Student: Exposed strand edges need hydrogen-bond partners, nonpolar side chains need shelter from water, and charged groups need water or a countercharge. How can a 64-residue minibinder satisfy all three on this DNA-binding protein from Bacteroidales?

The target sequence is: MPRRKQLTFKIKDLRCAQYLIAELSQLPQLANFDMTSIEISIKENRPAPKIIKKDIDVLIDRLQRGFSANKHTLTQLNGRYLVTNTHLSKWMRTTPASVNKWIKDGLIKPCQDPHVCFDYFNVDEVTEQLRNQKQ

The starting binder is: SPPRIVKAELILDGKTTELDIVNNKVVFKVKKDQTQFELNLIDENGTIKGTLDDGNILRIIIDD

Predicted structure:
């Protein structure tokens, strides 16, 4: 049989919770219990951003193949290939809007380089960032 | 839309403890004589939000 030791109240703020706990602590039925668990549900919190794609492994494969096939055409700066968000979207066969959203949400991160005035990416780093989005 | 709430800080007996938000819920335990506590919700910009507004649900769970 399930245990029935939950009390549920809808309250307006934490001060009401503090008063309720103080009053409940005086009940004889609760005299033998030492701890009270408090659960607060946050109203209307939006979910964490995620890459919503059915098969992240396909995106990774496309990215790796696209980079390998095209790196001879890329500009290099300080030994790094200048891979742009346009390259990412083309190689992964997804929209520029999708890639730009992932960058804005911090799911795909550009290289930190003060000498370049636009975003560019390291393919190995993007691969790991995509692997972190699998599920 | 408003910034997402990413964590909470519980202030209990002068000590601050960081709490994770799981499924839009924050859970912590107090002893029955620990009725003085504060909870700060922190959004993705680092801004501290105060008391929860209407619609929040408090559940009191008594552990055996």
């Amino acid at each position: 049989m399930p245990r029935r030791k939950q009390l549920t109240f809808k309250i307006k703020d934490l001060r009401c919770a503090q008063y309720l706990i103080a009053e409940l602590s005086q009940l004889p039925q609760l005299a033998n219990f030492d701890m009270t668990s408090i659960e607060i549900s946050i109203k209307e919190n939006r979910p964490a951003p995620k890459i919503i794609k059915k098969d992240i492994d396909v995106l990774i494969d496309r990215l790796q193949r696209g980079f390998s096939a095209n790196k001879h055409t890329l500009t290099q700066l300080n030994g790094r290939y200048l891979v742009t968000n346009t390259h990412l979207s083309k190689w992964m066969r997804t929209t520029p809007a999708s890639v730009n959203k992932w960058i804005k949400d911090g799911l795909i991160k550009p290289c930190q380089d003060p000498h370049v005035c636009f975003d560019y990416f390291n393919v190995d780093e993007v691969t790991e960032q995509l692997r972190n989005q699998k599920q | 839309s408003p910034p997402r709430i990413v964590k909470a800080e519980l202030i209990l007996d002068g000590k601050t403890t960081e709490l994770d938000i799981v499924n839009n819920k924050v859970v912590f335990k107090v002893k029955k004589d620990q009725t003085q506590f504060e909870l700060n919700l922190i959004d993705e910009n680092g801004t501290i939000k105060g008391t929860l507004d209407d619609g929040n649900i408090l559940r009191i769970i008594i552990d055996d």

Tutor: All structures and binding effects here are computed, with no experimental measurement behind them. Initially, binder strand 3 pairs with the target backbone around I38 and I40, while strand 6 runs between target segments K5 to F9 and S37 to S41. We compare each variant with the template, meaning the best binder so far.

Student: What happens with the binder substitutions G50T and I62F?

Tutor: Together they are predicted to boost binding, and both enter the template. On strand 6, F62 keeps the backbone hydrogen bond to target K5 and the packing against L30 and F33, and also reaches target L7 and M35. The larger ring plausibly fills this nonpolar patch better. Binder loop residue T50 only grazes target L14 and R15, where glycine had no steady contact, but neither substitution can take sole credit.

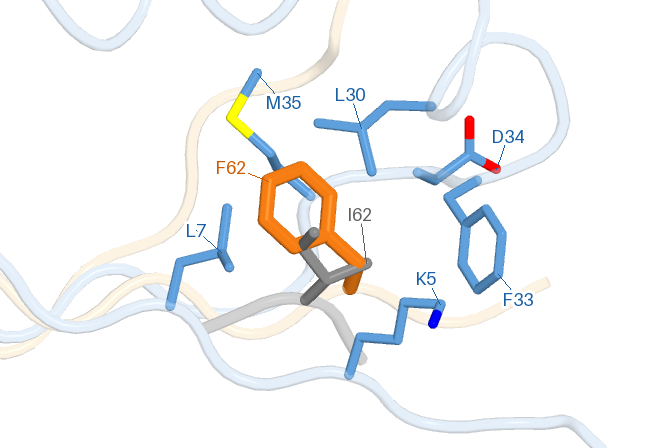
I62F is shown with target K5, L7, L30, F33 and M35, with the old side chain gray, the new one orange and target residues blue. Each close-up shows one of several predicted models, with close polar atoms joined by dashes; the text follows the consensus of the predictions, so the two can differ.

Student: How about K49G with D64N?

Tutor: Predicted binding is reduced. The binder's terminal D64 forms a salt bridge with target R3, which neutral asparagine cannot reproduce. Binder K49 has no steady target contact, though glycine could loosen strand 5. The variant has no reliably modelled position on the target, so both explanations are tentative.

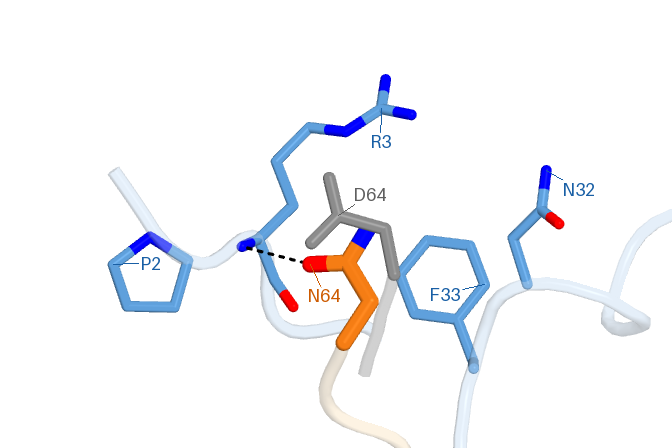
D64N is shown with target P2, R3, N32 and F33.

Student: What does I5F do?

Tutor: Predicted binding is essentially unchanged, so isoleucine stays. Either residue in this binder loop touches target N45 and hydrogen-bonds to it through the backbone. The ring adds contact with target I42, without evident benefit.

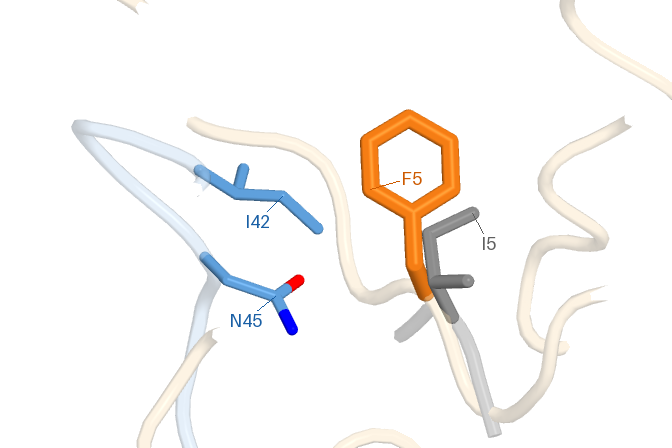
I5F appears beside target I42 and N45.

Student: And F28D together with F62Q?

Tutor: The modelled interaction gets much weaker, and no dependable arrangement of the complex emerges. In the template, F28 on strand 3 rests against target I38, while binder F62 covers target L7, L30, F33 and M35. Polar replacements probably suit these greasy surfaces poorly, although their separate costs are unresolved.

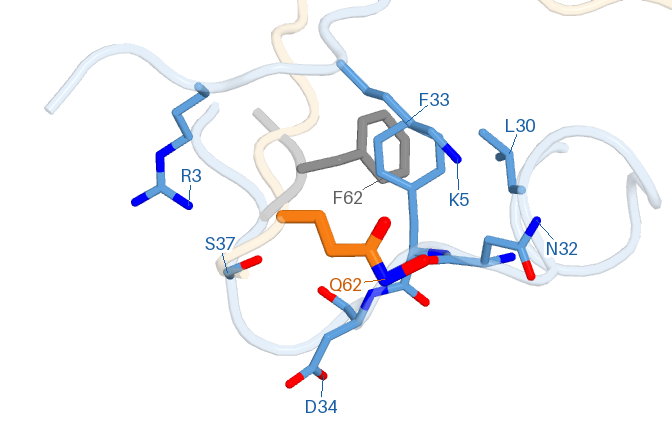
F62Q is drawn with target residues including K5, L30 and F33.

Student: What about K32E?

Tutor: It is predicted to weaken binding. The binder's loop lysine touches target S25 and donates hydrogen bonds to the backbone of target L30 and A31. Glutamate cannot donate those bonds and sits near target D34, so charge repulsion may add to the loss.

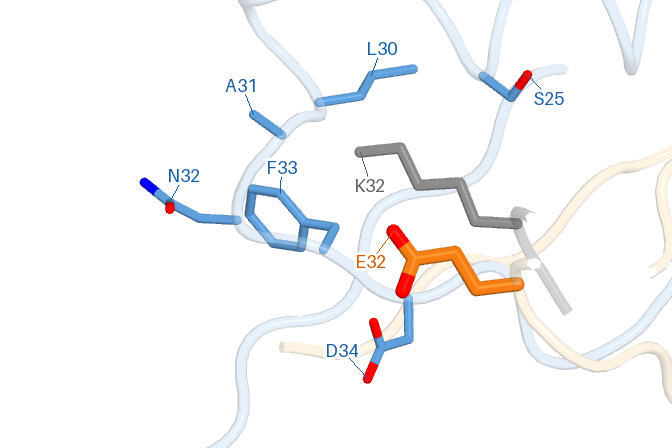
K32E is shown near target S25, L30, A31 and D34.

Student: How does I60N fare?

Tutor: This substitution is predicted to diminish binding. Binder I60, on strand 6, pairs with the backbone of target L7 and packs against target I21 and M35. Asparagine would put a polar amide in those nonpolar surroundings, a likely penalty, though the variant cannot be placed with confidence.

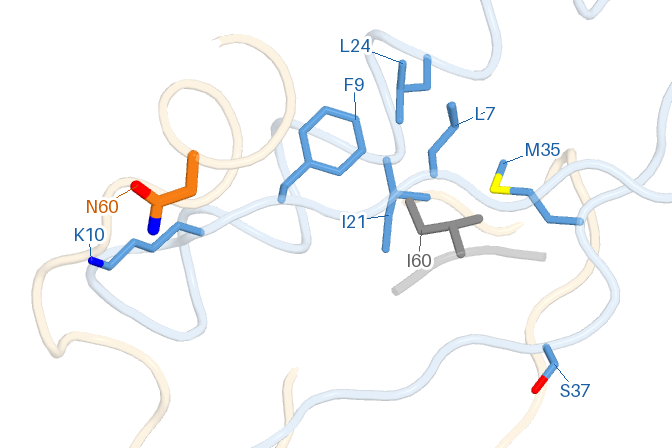
I60N, with the variant laid onto the earlier design's pose, is shown among target L7, F9, I21 and M35.

Student: What comes of P2K?

Tutor: Predicted binding stays about the same, and the template keeps proline. Its backbone hydrogen-bonds to target R46, whereas lysine in this loop merely brushes target E44. Opposite charges nearby do not guarantee a salt bridge.

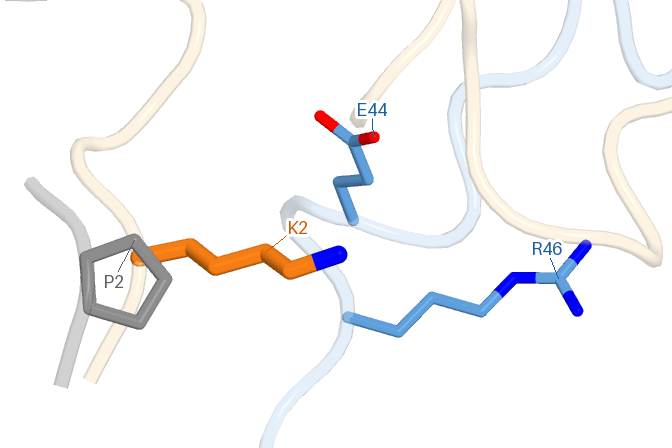
P2K appears with target E44 and R46.

Student: And K29Q?

Tutor: The modelled interaction gets stronger, so Q29 is carried forward. Both side chains lie against target T36 from strand 3. Elsewhere, binder F62 gains contact with target L24, and contacts near the binder's amino terminus rearrange. The local contacts do not explain the improvement.

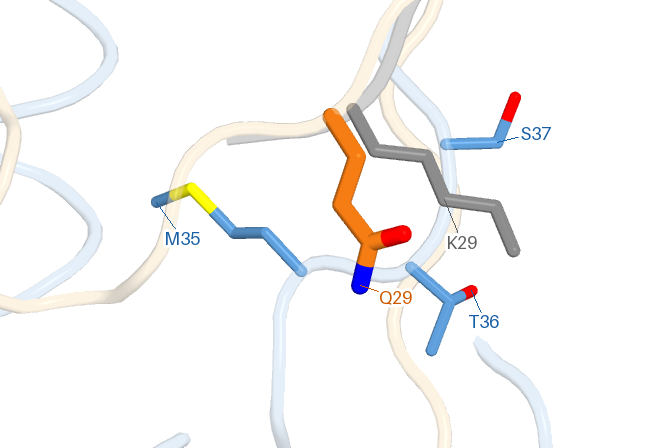
K29Q is drawn beside target M35, T36 and S37.

Student: What is the effect of F62D?

Tutor: Predicted binding is reduced. Aspartate retains the backbone bond to target K5 and still touches K5 and F33, but loses target L7, L24, L30 and M35. Because this substitution comes alone, it suggests that strand pairing is only part of this position's contribution, with nonpolar coverage supplying more.

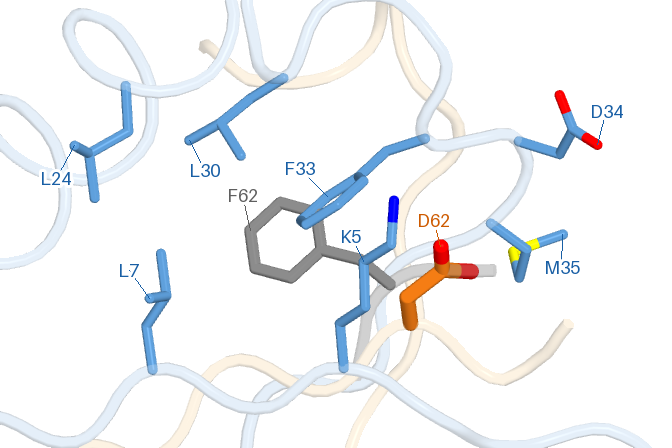
F62D is shown among target K5, L7, L24, L30, F33 and M35.

Student: Where does N56S lead?

Tutor: It is predicted to strengthen binding, and S56 joins the template. Both residues in this binder loop hydrogen-bond to the backbone of target I11 and K43. Farther away, target R15 gains a salt bridge with binder E38 and a hydrogen bond with the backbone of binder L39. The smaller serine may let the binder settle differently, but that is an inference.

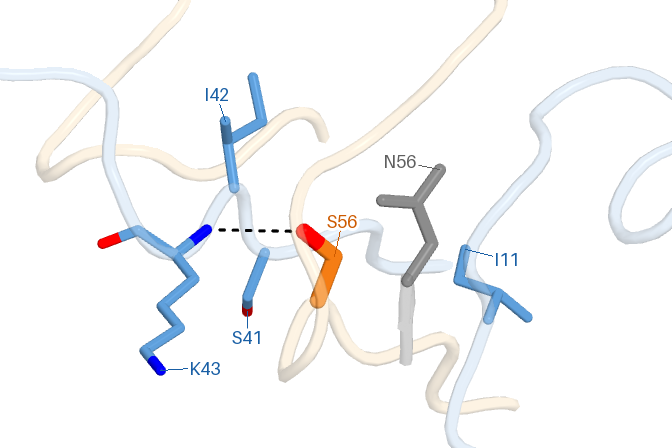
N56S, with the old binder laid onto the new pose, is shown with target I11, S41, I42 and K43.

Student: What about L52I?

Tutor: Predicted binding is sharply reduced. Isoleucine in this loop keeps the packing against target I11 and the backbone bond to target K12, but stops packing against K12. The links from binder E38 and L39 to target R15 also disappear. Branching closer to the backbone may distort the loop's fit, even though the two side chains are isomers.

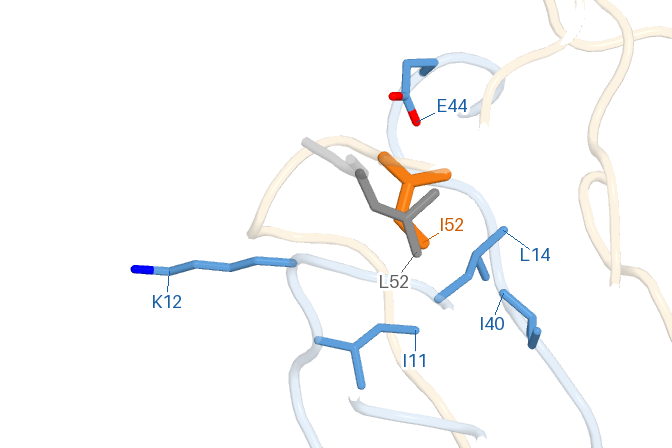
L52I appears with target I11, K12, L14, I40 and E44.

Student: And N40M?

Tutor: The modelled interaction becomes far weaker. Binder N40, on strand 4, hydrogen-bonds to target R15, while methionine finds no lasting partner. Binder E38 and L39 lose their links to R15 too, and L39 loses its bond to target Q18. The amide probably helps organize a polar network that methionine cannot support.

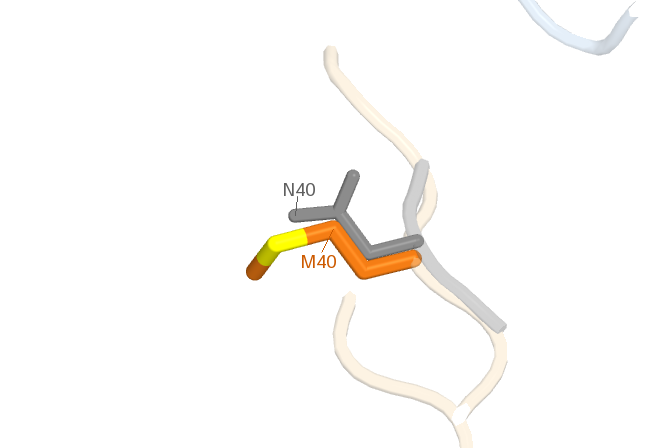
N40M is shown with the old binder laid onto the new pose and no target residue close enough to draw.

Student: How does V30M compare?

Tutor: There is no appreciable change in predicted binding, so valine remains. From strand 3, methionine keeps contact with target I38, reaches I21 and pairs with the backbone of M35. However, binder E38 and L39 release target R15, so gains and losses may cancel.

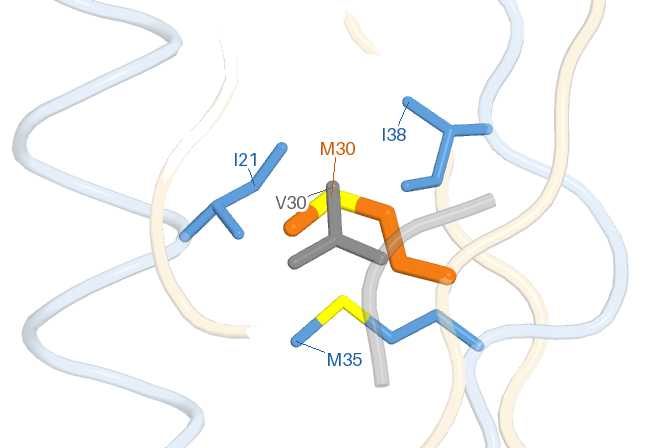
V30M is drawn with target I21, M35 and I38.

Student: What if E38Y and N40M come together?

Tutor: The pair is predicted to diminish binding. These strand 4 positions give up their salt bridge and hydrogen bond to target R15. Tyrosine only skims target Q18, and methionine again has no steady contact. The decline is smaller than with N40M alone, for reasons the contacts leave unclear.

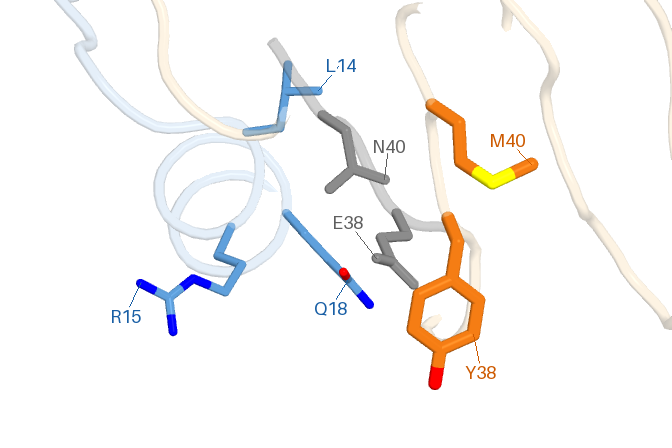
E38Y and N40M are shown with target L14, R15 and Q18.

Student: What happens with D63Y?

Tutor: Predicted binding is improved, and the template takes Y63. Aspartate at this strand 6 position forms a salt bridge with target R4 and a hydrogen bond with target T36. Tyrosine gives those up, but lies along target M35, T36 and S37 and extends backbone pairing from target D34 to include M35. Nearby, binder Q29 gains a hydrogen bond to target S37, and binder V30 pairs with target T36. Broader packing and better strand pairing seem to outweigh the lost charge pair.

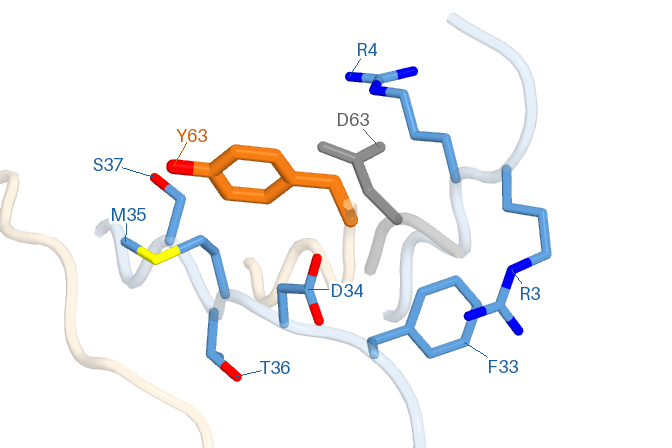
D63Y appears beside target R4, D34, M35, T36 and S37.

Student: How about R4G with K31R in the binder?

Tutor: Predicted binding holds roughly level, and neither is kept. Binder loop residue R4 leans on target R46, whereas glycine makes only faint contact with target E44 and R46. On strand 3, either lysine or arginine touches target M35. A new salt bridge from binder E44 to target R46 may offset the lost packing.

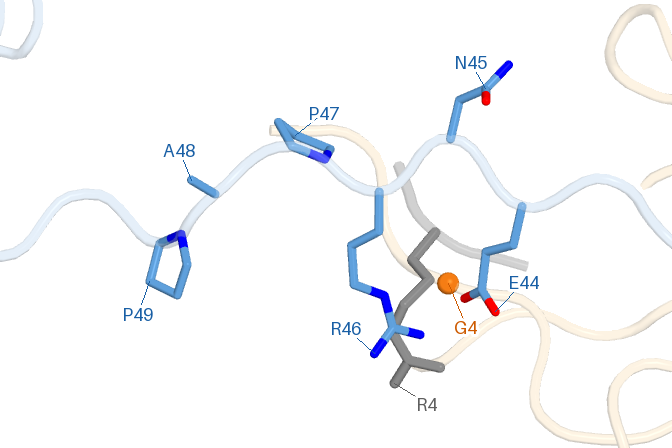
R4G is shown with the target segment from E44 to P49.

Student: And Q36V?

Tutor: The modelled interaction is about as strong as before, so glutamine stays. Neither residue in this binder loop makes steady contact with the target, which fits that result.

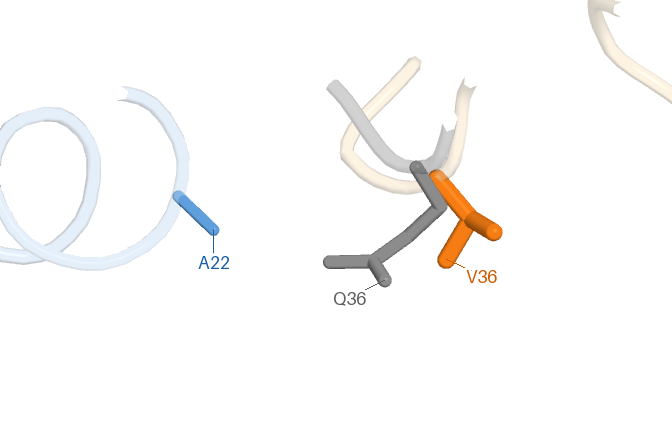
Q36V is drawn with target A22.

Student: Which design is best overall?

Tutor: The one carrying K29Q, G50T, N56S, I62F and D63Y. Its predicted binding is much stronger than that of the starting binder, and its interface is confidently modelled.

Its sequence is: SPPRIVKAELILDGKTTELDIVNNKVVFQVKKDQTQFELNLIDENGTIKTTLDDGSILRIIFYD

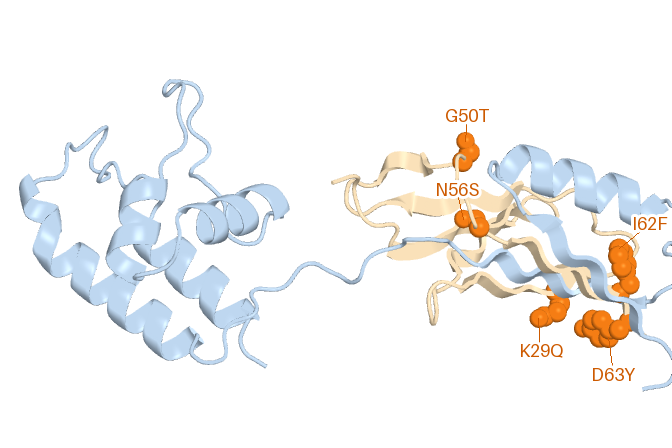
The whole final complex is shown with the target pale blue, the binder pale orange and side chains that differ from the start as orange spheres.

Student: So what does this target want from a binder?

Tutor: The predictions favor backbone pairing through binder strands 3 and 6, supported by nonpolar side chains. That means phenylalanine at binder position 62 against target L24, L30 and F33, isoleucine at 60 against target I21, and tyrosine at 63 along target M35 to S37. Binder F28 on target I38 probably belongs here too, although no variant isolates it.

Around this core, they favor binder L52 against target I11 and K12, a small polar serine at 56, glutamine at 29 and lysine at 32 near target D34. Target R15 appears best served by polar partners, particularly binder N40, with E38 alongside.

They disfavor polar or charged replacements at binder positions 60 and 62, negative charge at 32, isoleucine at 52 and methionine at 40. Keeping binder D64 near target R3 looks prudent, on less direct evidence. Extra contact alone, as with I5F or V30M, need not improve predicted binding.